# Mutating a minibinder against protein adenylyltransferase

The target is protein adenylyltransferase.

Target sequence: MADAAEEQALSRARILARLRAHRQTLAEEFSVAELALFGSVARGEPEAGSDIDLMVVLSRPLGWDIVLLRDYLESLLGAPVDLVVRGGMERRPALWDRVSRELVYV

Starting binder sequence: PLEYKATAIQEGNNYIVEFKSKKGNSVFIQARFEGDRVIVEGFEFKGKSSDELHQLFDLAREFFEEKAREAAQ

The two are predicted to dock like this:
């Protein structure tokens, strides 16, 4: 029972725990109403060095300050973050069809 | 100033644009226009240089804001 995977790469459970611990800050400072993982991390198949794919629903628009949200998340998770607003994902229907089935909400 | 290439895909009012530096750092922006406003709907940084990626992001912001102003005239 010596699973050192947590020391070498982020797991889905570890990523979810970190995001949930900071949910209040995300809501209050970045207007995050909903946050979900997708992609390889959500499927439980992350590779070392993989980006963490996150979908967000904002309660108020951030405009260009969305880069500050991404920077915060990257600092929090220690890995590159791809960030997409739900409406933007839904406007790419082939992507949305695949991704909507694998969302893991924070 | 940072040298870069920009390429775009437009589908109706939806734009996806890549701003790529010579070193291979890239910023992808998904955006649309509502009148003279730019609605940012997603973005992705690819590459290892945070400074260069943020410079590319600033250039992308200026590009989209200029397009919004031109459309309003």
């Amino acid at each position: 029972m010596a699973d050192a995977a947590e020391e070498q790469a982020l797991s889905r459970a570890r990523i979810l725990a970190r995001l949930r611990a900071h949910r209040q800050t995300l809501a209050e400072e970045f207007s995050v109403a909903e946050l979900a993982l997708f992609g390889s991390v959500a499927r439980g198949e992350p590779e070392a060095g993989s980006d963490i794919d996150l979908m967000v629903v904002l309660s108020r628009p951030l405009g260009w300050d969305i880069v500050l949200l991404r920077d915060y998340l990257e600092s929090l998770l220690g890995a590159p973050v791809d960030l997409v607003v739900r409406g933007g994902m839904e406007r790419r229907p082939a992507l949305w069809d695949r991704v909507s089935r694998e969302l893991v909400y924070v | 100033p940072l040298e870069y290439k920009a390429t775009a895909i437009q589908e109706g009012n939806n734009y996806i644009v890549e701003f790529k530096s010579k070193k291979g750092n890239s910023v992808f922006i998904q955006a649309r226009f509502e009148g003279d406003r730019v609605i940012v709907e997603g973005f992705e940084f690819k590459g290892k240089s945070s400074d260069e990626l943020h410079q590319l992001f600033d250039l992308a912001r200026e590009f989209f804001e200029e397009k919004a102003r031109e459309a309003a005239q």

All structures and binding changes here come from a computational model's assessment of each variant, not from measurement.

## A to V at position 8, V to L at position 40

What happens when two binder strand residues grow, A to V at position 8 and V to L at position 40?

Prediction: Predicted binding is much stronger, and this becomes the working design. Position 8 makes no lasting target contact in either form. L40, like the valine, lies against target G63 and W64, and its longer reach may seat the strand better: binder F43 gains a backbone hydrogen bond with target V85, and binder F45 reaches target I66. This pair alone cannot tell us each mutation's share.

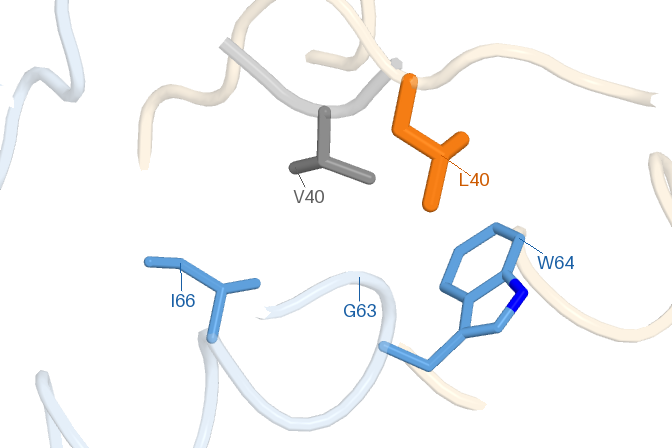
V to L at position 40 beside target G63, W64 and I66, with the old side chain gray, the new one orange and target residues blue. These views use one predicted model apiece and draw its polar contacts as dashes; the text counts only contacts that most of the models share.

## F to Y at position 57

Does adding a hydroxyl, F to Y at position 57, matter?

Prediction: Expected binding is about the same, so the working design keeps F57. Either ring reaches from the binder's helix to target W64, I66 and V67. Tyrosine adds a hydrogen bond to the W64 backbone, which may only repay the cost of taking its hydroxyl out of water.

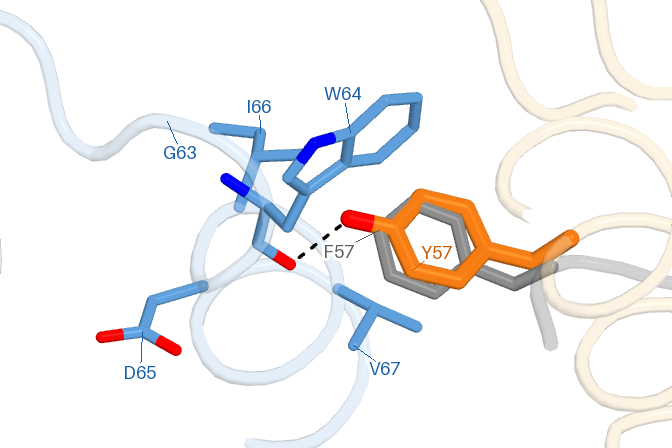
F to Y at position 57, with target W64, I66 and V67.

## F to E at position 45

What if a ring gives way to an acid, F to E at position 45?

Prediction: The mutation is expected to hurt badly. F45 sits on the binder's pairing strand, touching target I66, V67, R70 and L83 and bonding backbone to backbone with L83. Glutamate offers only a salt bridge to R70, and the binder shifts. A charge pair seems a poor substitute for that broad nonpolar contact.

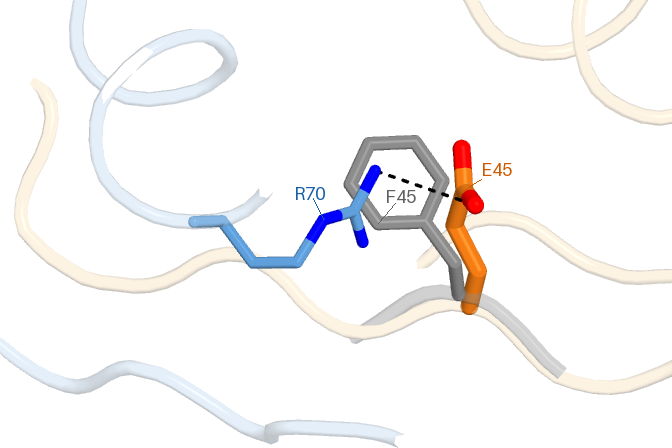
F to E at position 45 near target R70, with the old binder overlaid on the new pose.

## L to R at position 40, H to L at position 54

How does the binder take L to R at position 40 together with H to L at position 54?

Prediction: Predicted binding is far weaker. The variant cannot be placed reliably, so its contacts are unknown. Plausibly, arginine brings charge to the nonpolar contact with target W64, while leucine cannot make the hydrogen bond that binder H54 forms with target D71.

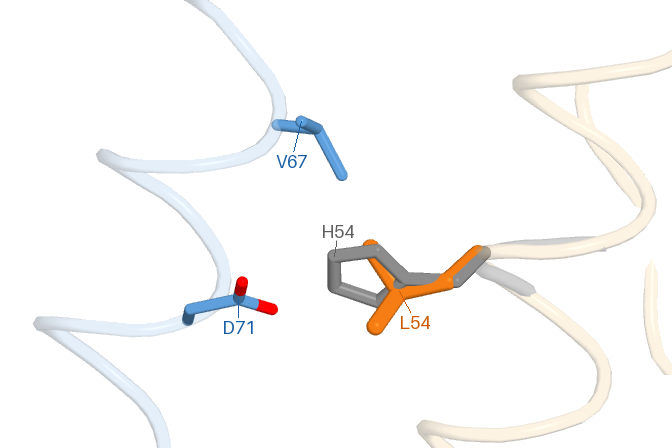
H to L at position 54 near target V67 and D71, with the variant overlaid on the earlier pose.

## L to I at position 53

What comes of moving a side-chain branch, L to I at position 53?

Prediction: This is predicted to improve binding, and I53 joins the working design. Both isomers rest against target R70 from the helix, so the local contact does not explain the gain. Elsewhere, binder F28 meets target R92, and binder E41 and E44 form salt bridges with target R91 and R92, respectively, perhaps through a subtle change in seating.

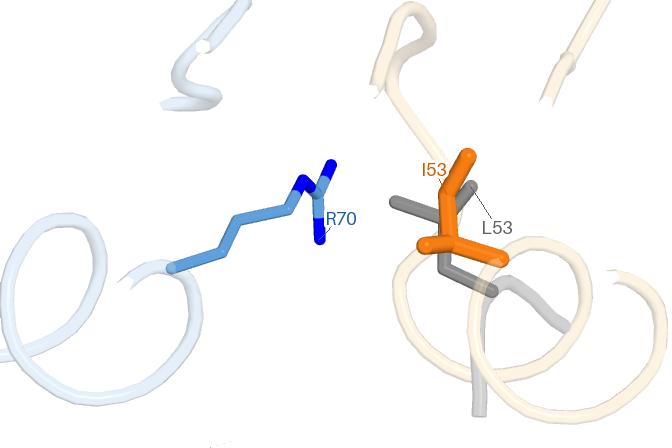
L to I at position 53, beside target R70.

## L to V at position 40

Suppose the starting residue returns, L to V at position 40. What follows?

Prediction: Predicted binding is weaker, so L40 stays. Valine still touches target W64 but loses G63. Because binder V8 is present on both sides of this comparison, we can now credit leucine with a contribution of its own, probably through its extra reach.

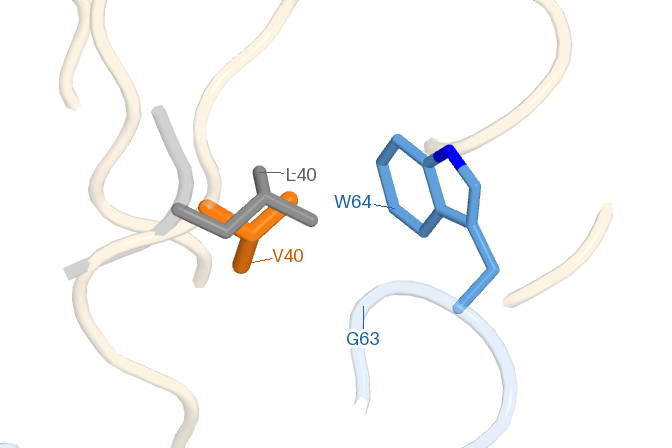
L to V at position 40, with target G63 and W64.

## F to L at position 43, G to W at position 47

What do you expect from F to L at position 43 with G to W at position 47?

Prediction: The pair is predicted to impair binding severely. In the binder's loop, G47 makes backbone hydrogen bonds to target R70 and D82, whereas tryptophan leans on target P80. The strand also slips: position 43 pairs with target L83 instead of V85, and binder F45 loses its bond to L83. Either mutation could drive this change of register.

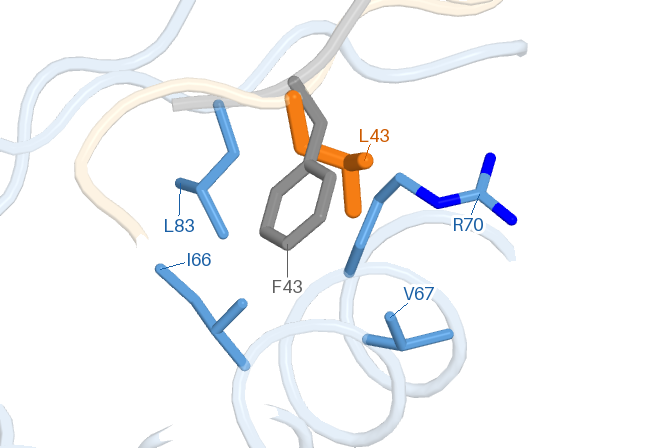
F to L at position 43 near target I66, V67, R70 and L83, with the old binder overlaid on the new pose.

## G to N at position 47, I to D at position 53

How do two polar replacements fare, G to N at position 47 and I to D at position 53?

Prediction: They are expected to hurt greatly. D53 forms a salt bridge with target R70, but N47 loses the loop's bonds to target R70 and D82. The binder moves, and its F43 no longer pairs with target V85. The loop may need glycine's flexibility, though the aspartate could also be responsible.

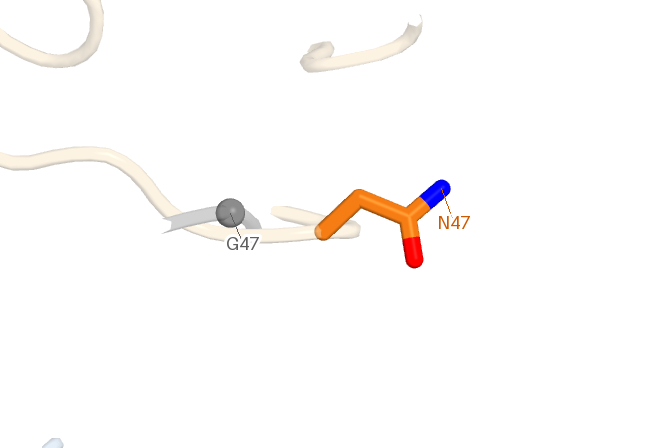
G to N at position 47, with the old binder overlaid on the new pose and no target residue near enough to draw.

## F to Y at position 45, I to F at position 53

And two aromatic replacements, F to Y at position 45 and I to F at position 53?

Prediction: This design has much weaker predicted binding. Y45 only grazes target R70 and D82, giving up phenylalanine's contacts with target I66, V67 and L83. F53 spreads across target V67 and R70. The rings may compete for room, or the hydroxyl may resist burial.

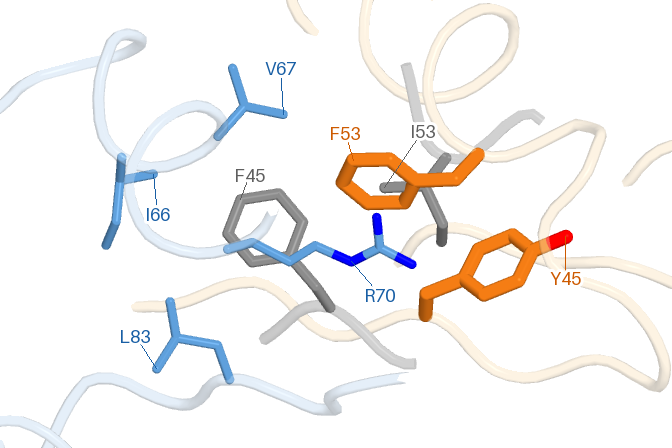
F to Y at position 45 and I to F at position 53, with target I66, V67, R70 and L83.

## F to V at position 43, I to L at position 53

Where does F to V at position 43, combined with I to L at position 53, leave us?

Prediction: Predicted binding is essentially unchanged, and the working design keeps F43 and I53. V43 retains the contact with target I66 and the backbone bond to target V85, while L53 still meets target R70. Strand pairing may matter more than the ring at 43, although the mutations could offset each other.

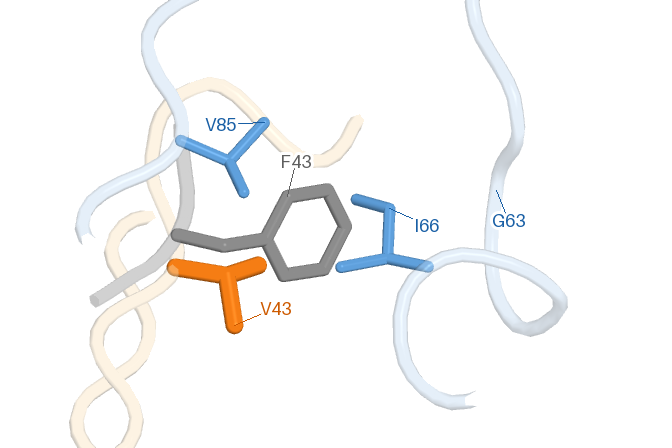
F to V at position 43, with target G63, I66 and V85.

## N to W at position 14

What does a large ring on another strand do, N to W at position 14?

Prediction: It is expected neither to help nor to hurt, and is not kept. Asparagine just brushes target R91, and tryptophan lies more fully against it. Covering a flexible arginine at the fringe of the interface may be worth little.

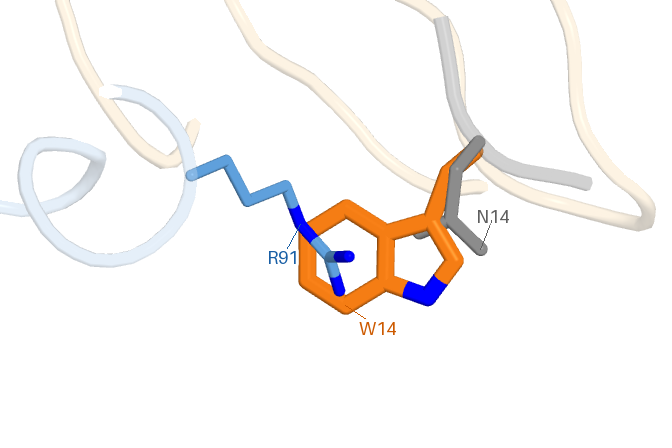
N to W at position 14, beside target R91.

## R to L at position 61

What if the helix loses a charge, R to L at position 61?

Prediction: The mutation is predicted to impair binding. Both residues touch target W64, so the contacts alone give no explanation. Arginine may offer the tryptophan ring a cation–π interaction that leucine cannot.

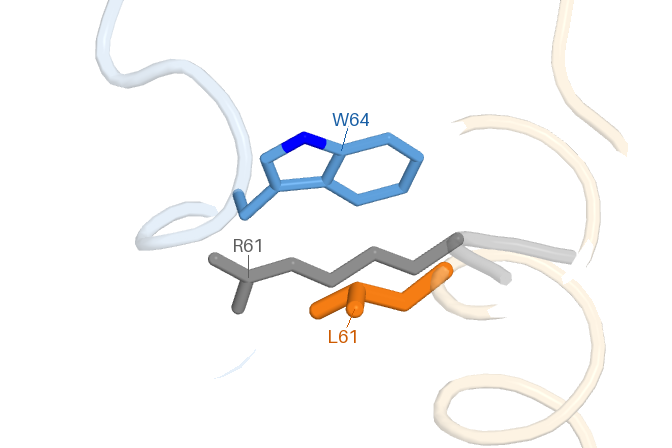
R to L at position 61, beside target W64.

## E to T at position 41, F to E at position 45

How about relocating an acid, with E to T at position 41 and F to E at position 45?

Prediction: Much weaker binding is predicted, and no dependable placement emerges. Threonine cannot reproduce the salt bridge from binder E41 to target R91. However, glutamate at 45 is already very costly alone in an earlier design, so we learn little about position 41.

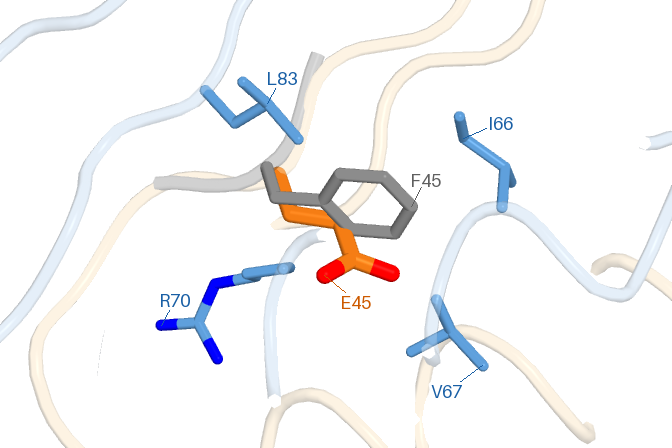
F to E at position 45 near target I66, V67, R70 and L83, with the variant overlaid on the earlier pose.

## F to E at position 28

How does the same ring-to-acid swap play out elsewhere, as F to E at position 28?

Prediction: Predicted binding holds about level, and F28 stays. The ring touches target R92, while glutamate finds no stable partner despite its complementary charge. That contact appears dispensable.

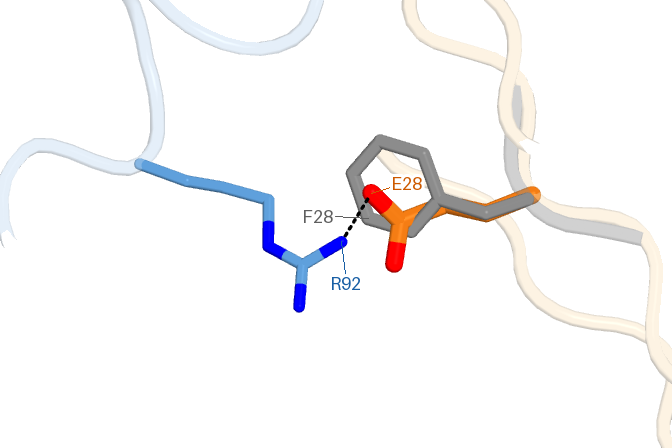
F to E at position 28, with target R92.

## Q to R at position 30

What does a positive charge on that strand bring, Q to R at position 30?

Prediction: No real change in binding is expected, so Q30 remains. Glutamine touches target G88, whereas arginine lies against target R91, near the like charges of R91 and R92. The new contact may offset the repulsion, or water may screen it.

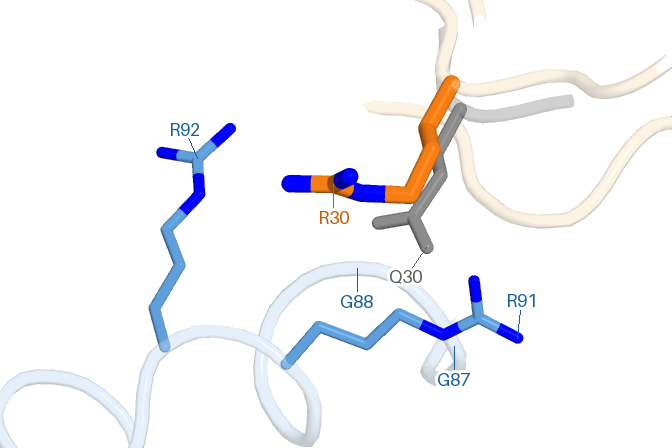
Q to R at position 30, with target G88, R91 and R92.

## F to R at position 45

What about a long, basic side chain, F to R at position 45?

Prediction: This is predicted to impair binding sharply. Arginine leaves target I66, V67 and L83, forms a salt bridge with target E74 and sits near the like charge of target R70. The binder shifts, and the backbone bond to L83 disappears. As with glutamate, a salt bridge apparently cannot replace the ring's fit.

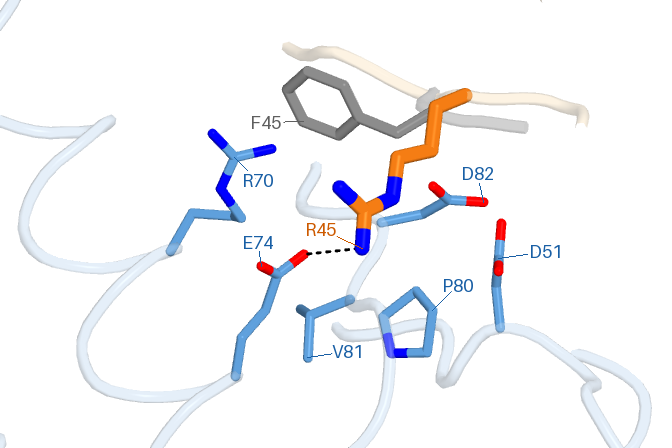
F to R at position 45 near target R70, E74, P80 and D82, with the old binder overlaid on the new pose.

## L to I at position 40, F to V at position 45

If both mutations stay nonpolar, L to I at position 40 and F to V at position 45, what happens?

Prediction: Predicted binding is far weaker. I40 keeps target G63 and W64 and adds I66, but V45 loses target I66, V67 and L83. Binder F43 and G47 also lose their backbone bonds to the target. Valine is probably too small, though isoleucine's part is not isolated.

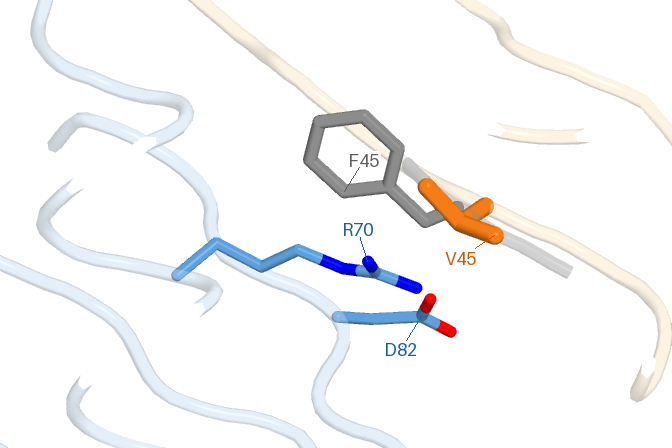
F to V at position 45 near target R70 and D82, with the old binder overlaid on the new pose.

## K to R at position 48

Does the choice of base in the loop matter, K to R at position 48?

Prediction: The two designs are predicted to bind about equally, and K48 stays. Either residue forms a salt bridge with target D51, bonds to the backbone of target G49 and touches target P80. A long, positive side chain seems sufficient.

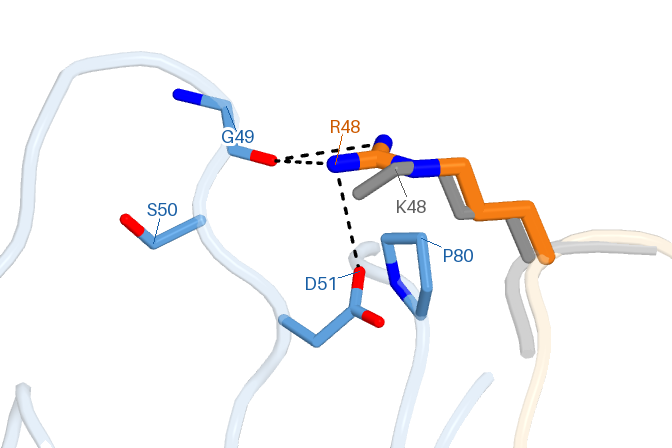
K to R at position 48, with target G49, D51 and P80.

## F to H at position 45, G to H at position 47

What do two histidines do, F to H at position 45 and G to H at position 47?

Prediction: Together they are expected to hurt severely. H45 keeps target R70 and bonds to the backbone of target V81, but loses I66, V67 and L83. H47 has no lasting contact, and binder F43 comes away from target I66 and V85. A more polar ring and a disturbed loop could both contribute.

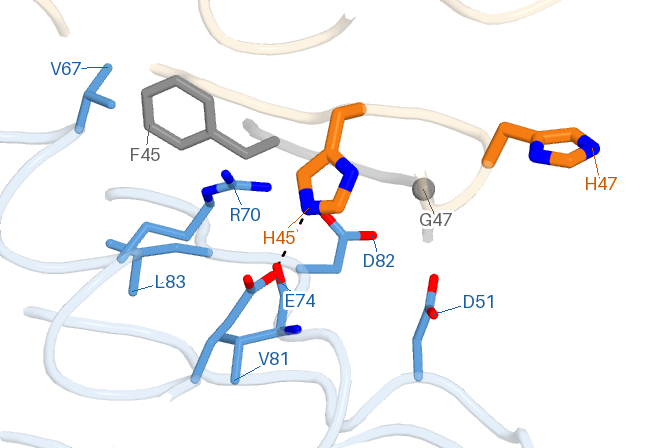
F to H at position 45 and G to H at position 47, with target V67, R70, V81, D82 and L83.

## What this target wants from a binder

The best design in the series carries A to V at position 8, V to L at position 40 and L to I at position 53. Its interface is confidently modelled, and its predicted binding is much stronger than the starting binder's.

Its sequence: PLEYKATVIQEGNNYIVEFKSKKGNSVFIQARFEGDRVILEGFEFKGKSSDEIHQLFDLAREFFEEKAREAAQ

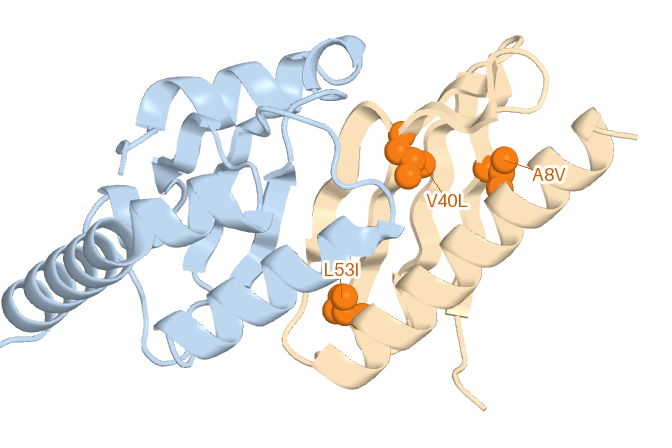
The whole complex, with the target pale blue, the binder pale orange and the side chains that differ from the start as orange spheres.

The predictions favor a binder strand held in register, with the backbones of positions 41, 43 and 45 bonded to target G88, V85 and L83. They especially favor phenylalanine at 45, covering target I66, V67, R70 and L83. Every design that replaces it fares far worse, although only the charged replacements are tried alone.

Around target W64, the favored binder residues are leucine over valine at 40, an aromatic ring at 57 and arginine over leucine at 61. Isoleucine at 53 suits target R70, and histidine at 54 supplies a hydrogen bond to target D71. In the loop, the predictions favor glycine at 47 and accept either lysine or arginine at 48, facing target D51. The evidence for G47 and H54 comes only from paired mutations.

The mutations tried at binder positions 14, 28 and 30 make little predicted difference. The changes to avoid are those that trade central nonpolar contact for a salt bridge, shrink the side chain at 40 or 45, or disturb the backbone bonds of the strand and its loop.